Mutating a minibinder against cyclic pyranopterin monophosphate synthase

The target is cyclic pyranopterin monophosphate synthase from Thermodesulfobacterium.

Target sequence: MAINKVSMSQFSHLTEKGELHMVDISKKVDTERVAIAKAEVIFPEEVYPKIISQDVPKGDFLTCAKVAGIFAAKRTSELIPLCHPLPISKIDIKFNFIPEKFALEITGEVKTTAKTGVEMEALTAVSVAALTIYDMCKSLHKGIKITNLRLVYKTGGKSGEVILENM

Starting binder: QKTFLDVMEEFAKLMPPEYREQVEKLLEEPEEAGLFDDMDAFQPVFQYFKKVNIKFDDEFWDKFVKLV

The two are predicted to dock like this:
Amino acid sequence: MAINKVSMSQFSHLTEKGELHMVDISKKVDTERVAIAKAEVIFPEEVYPKIISQDVPKGDFLTCAKVAGIFAAKRTSELIPLCHPLPISKIDIKFNFIPEKFALEITGEVKTTAKTGVEMEALTAVSVAALTIYDMCKSLHKGIKITNLRLVYKTGGKSGEVILENM
Amino acid sequence: QKTFLDVMEEFAKLMPPEYREQVEKLLEEPEEAGLFDDMDAFQPVFQYFKKVNIKFDDEFWDKFVKLV
């Protein structure tokens, strides 16, 4: 495999004969892709008992957050301009209380069959779910914080399975 | 693009027939029902689902995801 001339850096796709070499995107097929993201809502200590007992004036904030997160995942391309629409086949949003941190952990799992992953969809889902929890609980205290938004798992594509955090 | 109320109208069609009419009536006149924005609509509709023993299990959420 001999390259008999130095190609210009912006023309890295030329053949050894100087012919234009098309990047082969035809091998990018739809595959099953999964992404899991997490975020945390941190509550002031004095209001956390009402959160864990789900005694909030605006009612069932967990169900509302789940609905809002699902909507957001489906509309990620409208919120993140460089994300293309994807055919999402599954969205699963779960909640876990962490009393020692006065926290509510949000976990969002998104699945598709597509040529690209759903990392942004999972991140957007948990972000909007967290914002919805803030909105429904803010009458109790304005000091509610949203933190620790991150991807924890993905699979599909060239990189295969990537585990960033124990589930 | 579907609004939340559009989605909830379609989702109401998945309810048993004896309950569907009541939810659809609620959604026909949202201002009379006090549904001034999308978040105001979530609580009454989901409270009604709970009242008629709709379970918020995996099957429920899978159907909701497909409708949205």

Every structure and binding outcome here is a computational prediction, not a measurement.

D62->V with V68->Q likely makes a looser binder than the starting design, and the mutant cannot be placed reliably. D62, in helix 4, has no regular partner, but the terminal V68 rests against target F71 and K74, where polar glutamine may fit poorly.

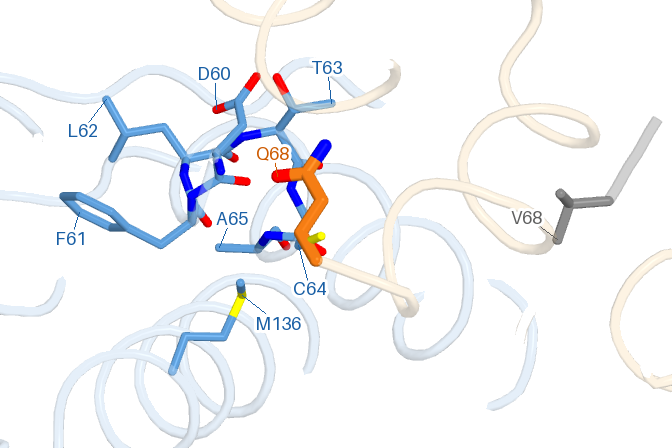
V68->Q overlaid on the earlier pose near target D60, T63 and C64, with the old side chain gray, the new one orange and target residues blue. These views use one predicted model apiece and draw its polar contacts as dashes; the discussion ignores those that don't recur across predictions.

W61->L with V68->M is predicted to lower affinity, again leaving the pose uncertain. Methionine keeps position 68 nonpolar, but W61 spreads from helix 4 across target T63, K66, V67 and I70, a surface leucine is probably too small to cover.

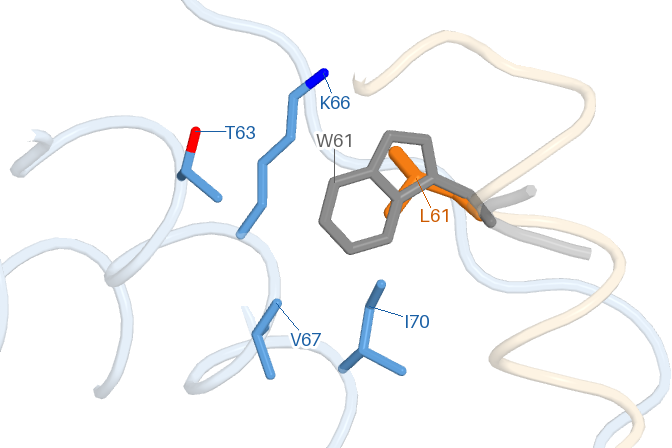
W61->L beside target T63, K66, V67 and I70.

For K50->Y with V65->D, the binding outlook is likely negative, with no dependable pose. K50, in helix 3, has no lasting contact. V65 sits against target I70 and I91 while its backbone hydrogen-bonds to target K74, and burying a carboxylate between those isoleucines would plausibly be costly.

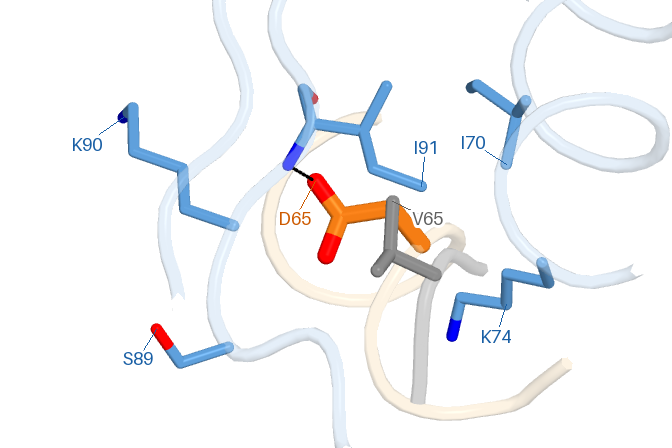
V65->D beside target I70, K74 and I91.

The mutant carrying M15->L and K50->N is predicted to bind much more tightly and becomes the current lead. Loop position 15 stays off the interface, whereas N50 now meets target G59 and D60, hydrogen-bonding to the D60 backbone. The binder also shifts, bringing F4 and F11 onto target V67 and Q43 onto target K58. A short amide suits exposed loop backbone, though either mutation could drive the shift.

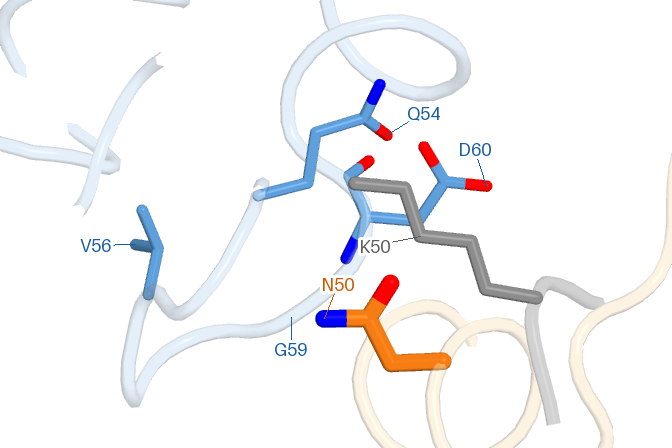
K50->N near target G59 and D60, with the old binder overlaid on the new pose.

After K2->F, F4->Y and Q47->M, predicted binding is sharply reduced and no clear pose emerges. K2 only grazes target F71 and R75. F4, in helix 1, lies on target V67 and F71, where a hydroxyl may be unwelcome. Q47 leans on target K58 and hydrogen-bonds to the backbone of target P57, a bond methionine's side chain cannot replace.

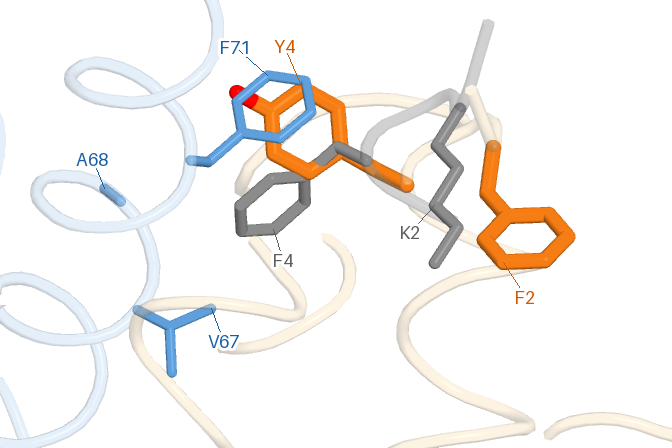
F4->Y and K2->F overlaid on the earlier pose, with target V67, A68 and F71.

F46->Y with F64->E likely makes a far looser binder, with no settled placement. F46, in helix 3, nestles against target G59, D60, T63 and C64 and shares a backbone hydrogen bond with D60, perhaps leaving no room for a hydroxyl. Glutamate, meanwhile, puts charge where F64 covers nonpolar target V67 and I70.

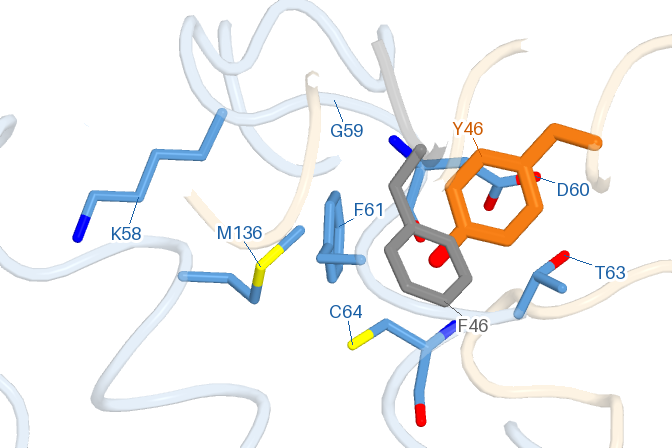
F46->Y overlaid on the earlier pose near target G59, D60, T63 and C64.

F46->E with F56->L lowers predicted affinity steeply, and the pose is unresolved. Glutamate replaces a ring with negative charge beside target D60, which could repel it. Leucine also shrinks the loop residue that touches target T63.

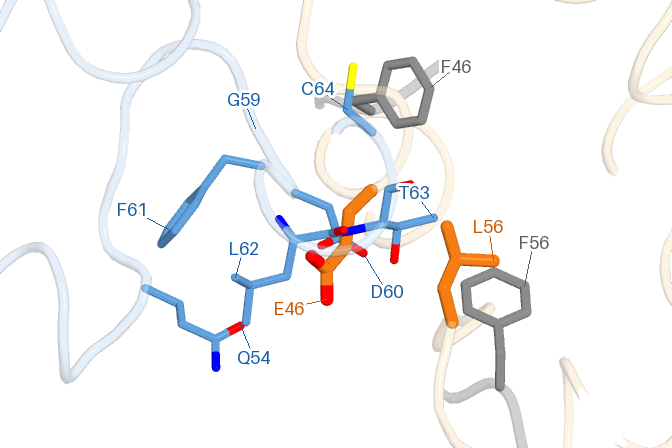
F46->E and F56->L overlaid on the earlier pose near target D60, T63 and C64.

The outlook for K2->H with F49->L is likely very negative, and the mutant finds no convincing pose. K2 contributes little contact, so suspicion falls on F49, whose ring in helix 3 covers target D60 and T63 more broadly than leucine presumably can.

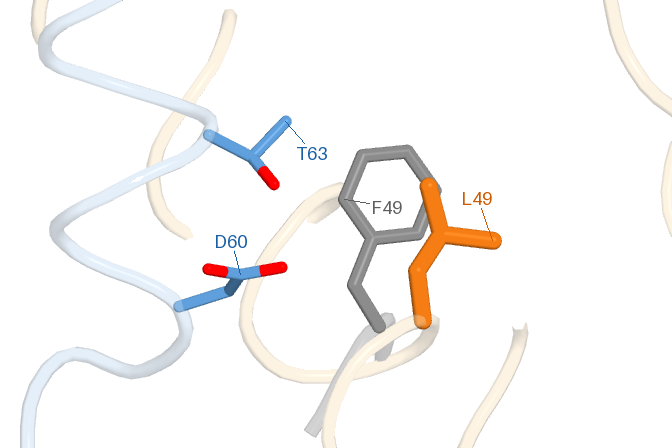
F49->L overlaid on the earlier pose beside target D60 and T63.

The sequence with F4->H and F56->I is expected to bind far more loosely, without a trustworthy pose. Histidine offers a smaller, more polar ring to target V67 and F71, and isoleucine removes the ring at target T63. Either could be responsible.

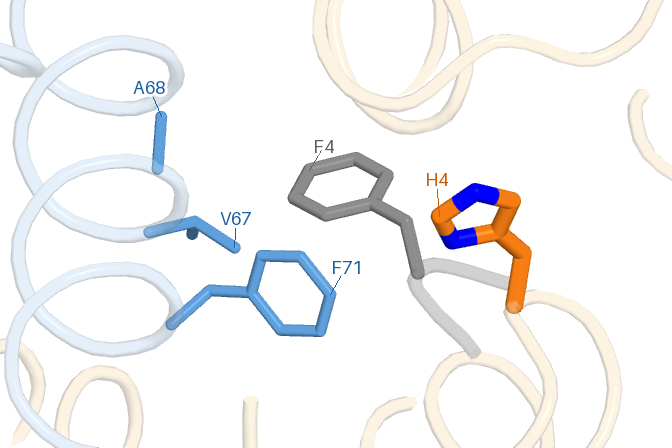
F4->H overlaid on the earlier pose near target V67, A68 and F71.

Predicted binding improves after K2->M and I54->L, making this the current lead. M2 makes a backbone hydrogen bond to target R75, and loop residue L54 brushes target D60, which I54 does not, but N50 loses its bond to that residue's backbone. Removing a positive charge near R75 may help, although these small changes do not clearly explain the gain.

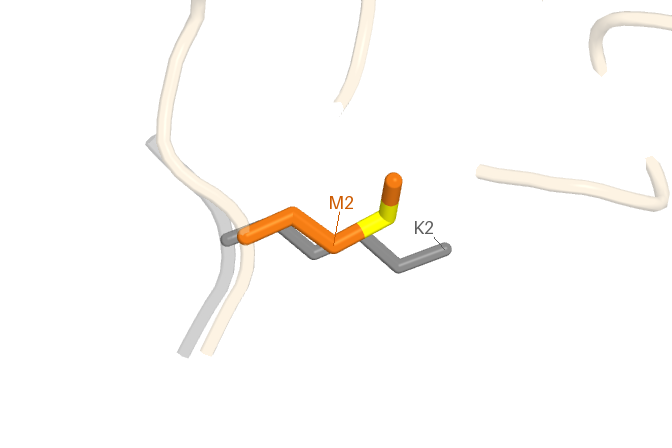
K2->M, with no target residue close enough to be drawn.

Q22->E with D40->E likely makes the binder neither tighter nor looser, so the current lead stays. Position 22, in helix 2, is off the interface either way. D40, in helix 3, sits near the like charge of target D135; E40 avoids it, with no evident benefit.

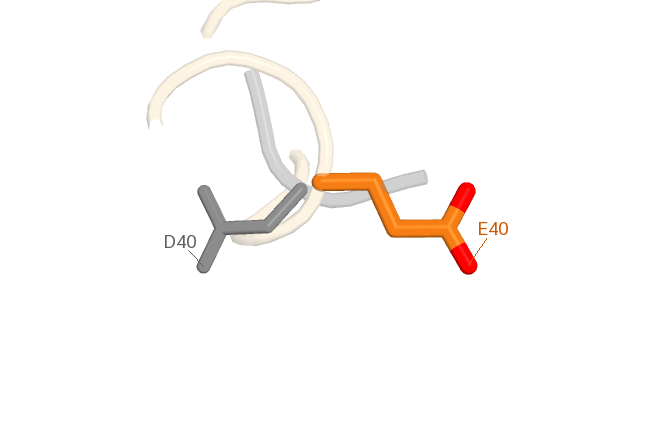
D40->E, with no target residue near enough to appear.

Together, E32->A, Q43->V and F56->P greatly lower predicted affinity. Position 32 makes no contact, P56 gives up target T63, and position 43 in helix 3 trades target K58 for C64. The binder shifts so that M39 and F42 reach target F71, while F4 leaves target V67 and F71 and M2 loses its hydrogen bond. The new contacts apparently do not compensate.

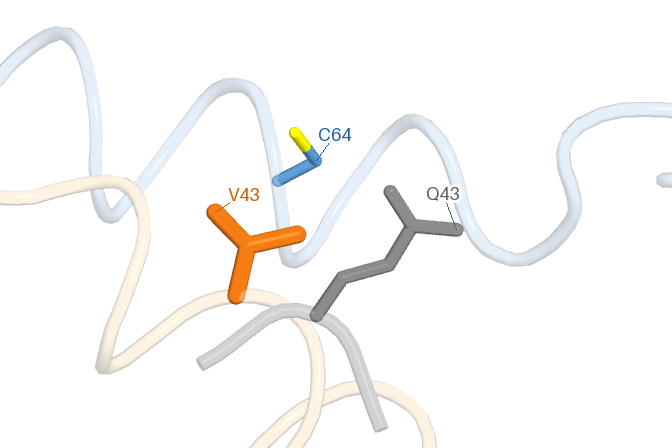
Q43->V beside target C64, with the old binder overlaid on the new pose.

For F49->L with F64->T, the outlook is likely strongly negative, with no reliable placement. The binder loses rings at target D60 and T63 and at target V67 and I70, where small, polar threonine is probably a poor substitute. Both mutants containing L49 fare badly in prediction, but neither isolates it.

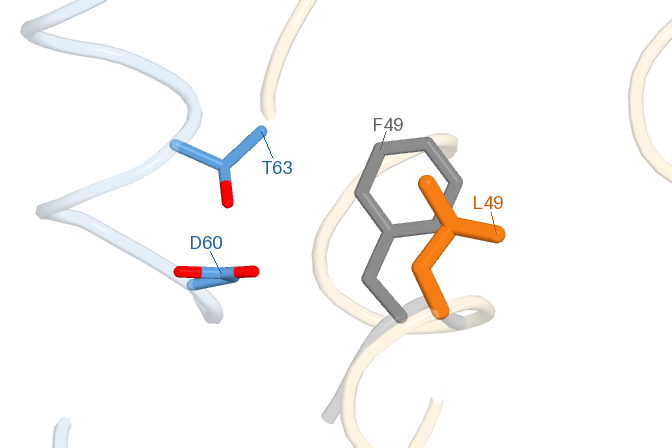
F49->L superposed on the earlier pose, next to target D60 and T63.

The mutant with K13->A, D38->S and Q43->V is predicted to bind much more loosely. Positions 13 and 38 have no stable contacts before or after, and V43 leaves target K58 to skim C64. Again the pose shifts, with M39 and F42 reaching target F71 as F4 and M2 lose their holds. V43 is common to both shifts, though that does not establish it as the cause.

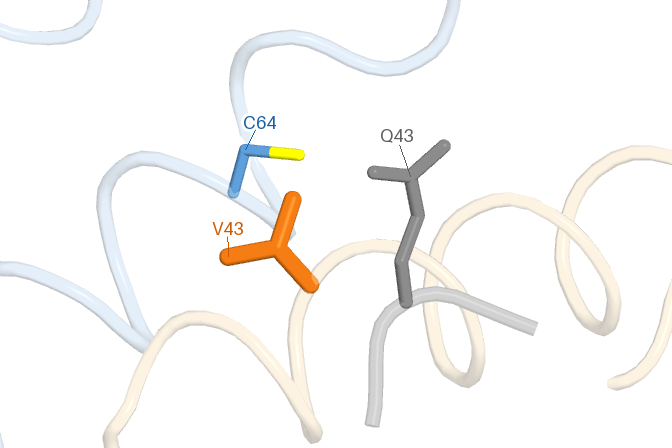
Q43->V near target C64, with the old binder superposed on the new pose.

Binding after Q1->I and Q47->H is predicted to be reduced. Q1 lies against target R75 and hydrogen-bonds to target E78, whereas isoleucine only grazes R75. H47 makes glancing contact with target P57, K58 and G59 without Q47's bond to the P57 backbone, and F46 comes off target G59. The lost hydrogen bonds are a reasonable explanation.

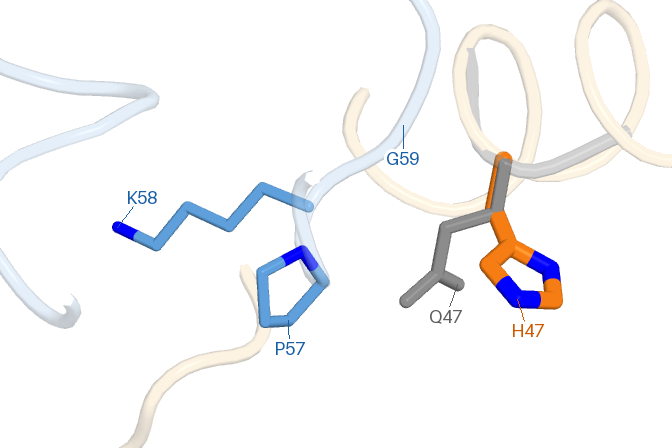
Q47->H beside target P57, K58 and G59.

M2->F with V65->L likely gives a looser binder. Both positions keep their backbone hydrogen bonds, to target R75 and K74 respectively. L65 retains target K90 and I91 but trades I70 for K74 and I88, and binder D62 gains a salt bridge to target K90. Valine may fit better against I70, but the contacts give no clear answer.

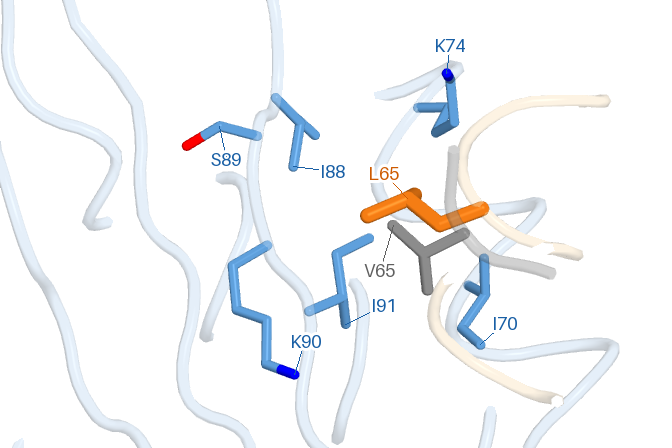
V65->L among target I70, K74, I88, K90 and I91.

F11->Y with F46->Y cuts predicted affinity heavily and leaves the pose in doubt. Each adds a hydroxyl to an interface ring: F11 lies on target T63 and V67, and F46 against target G59, D60, T63 and C64. Burying a hydroxyl without a partner could penalize either.

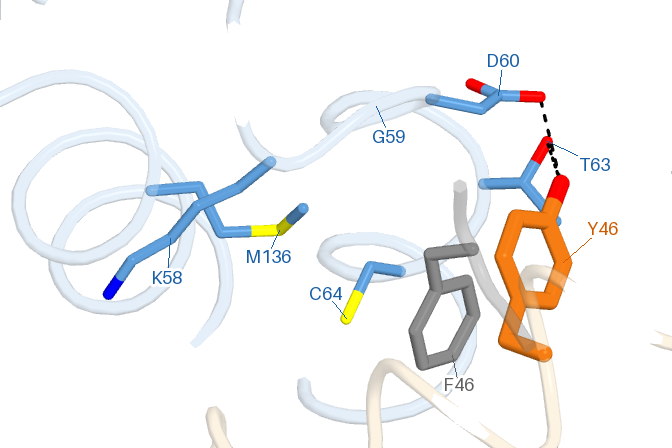
F46->Y near target G59, D60, T63 and C64.

The outlook for Q43->Y with W61->L is likely very poor, with no credible pose. Tyrosine adds bulk where Q43 meets target K58, and leucine again replaces the broad indole over target T63, K66, V67 and I70. This fits a need for tryptophan, though L61 is never tested alone.

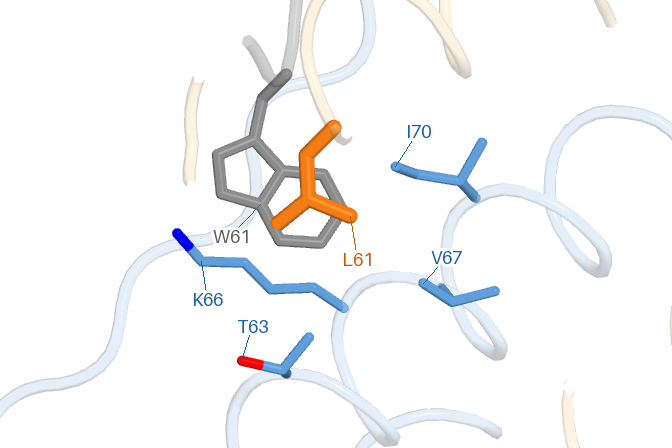
W61->L next to target T63, K66, V67 and I70.

The sequence with A33->K, L35->N and Q43->V is predicted to bind more tightly and becomes the current lead. Positions 33 and 35 remain off the interface. This time V43 stays on target K58, and binder D40 gains a salt bridge to that lysine. The bridge may outweigh the loss of M2's hydrogen bond and F46's contact with target G59, as well as binder D58's approach to the like charge of target D92. The effect of V43 seems to depend on the accompanying mutations.

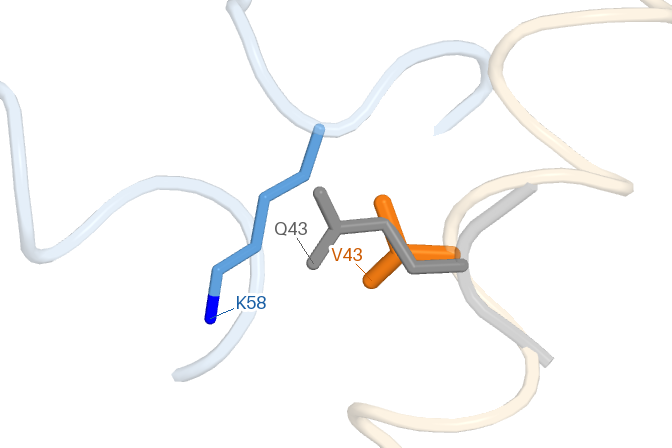
Q43->V beside target K58.

This mutant is the best overall, with a confidently modelled interface and much stronger predicted binding than the start. It carries K2->M, M15->L, A33->K, L35->N, Q43->V, K50->N and I54->L.

Final binder: QMTFLDVMEEFAKLLPPEYREQVEKLLEEPEEKGNFDDMDAFVPVFQYFNKVNLKFDDEFWDKFVKLV

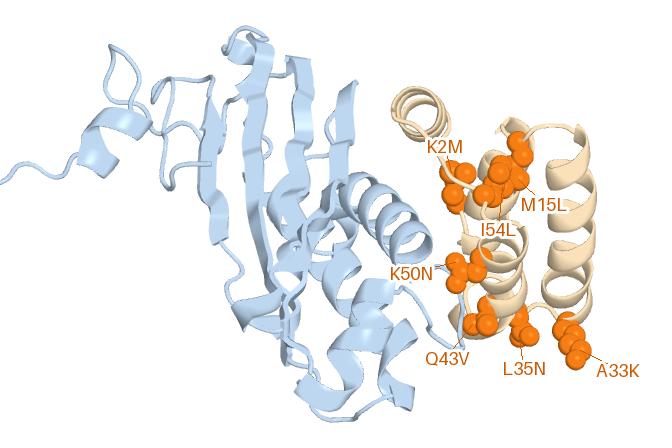
The final complex, with the target pale blue, the binder pale orange and side chains that differ from the start as orange spheres.

The predictions favor broad, nonpolar cover for the target helix bearing T63, C64, V67, I70 and F71. On the binder, that means phenylalanines at 4, 11, 46, 49, 56 and 64 and tryptophan at 61, with V7 against target F71 and compact V65 between target I70 and I91. The target loop from P57 to D60 appears to suit amides at binder positions 47 and 50, with Q47 bonding to its backbone and V43 resting on its K58. Salt bridges from binder D40 to target K58 and binder D58 to target K94 complete the modelled interface.

Because the mutations always come in groups, single-position preferences remain inferences. Still, the predictions argue against shrinking the interface rings, adding hydroxyls to them, putting acidic side chains at binder positions 46, 64 or 65, or accepting a shift that pulls F4 off target V67 and F71.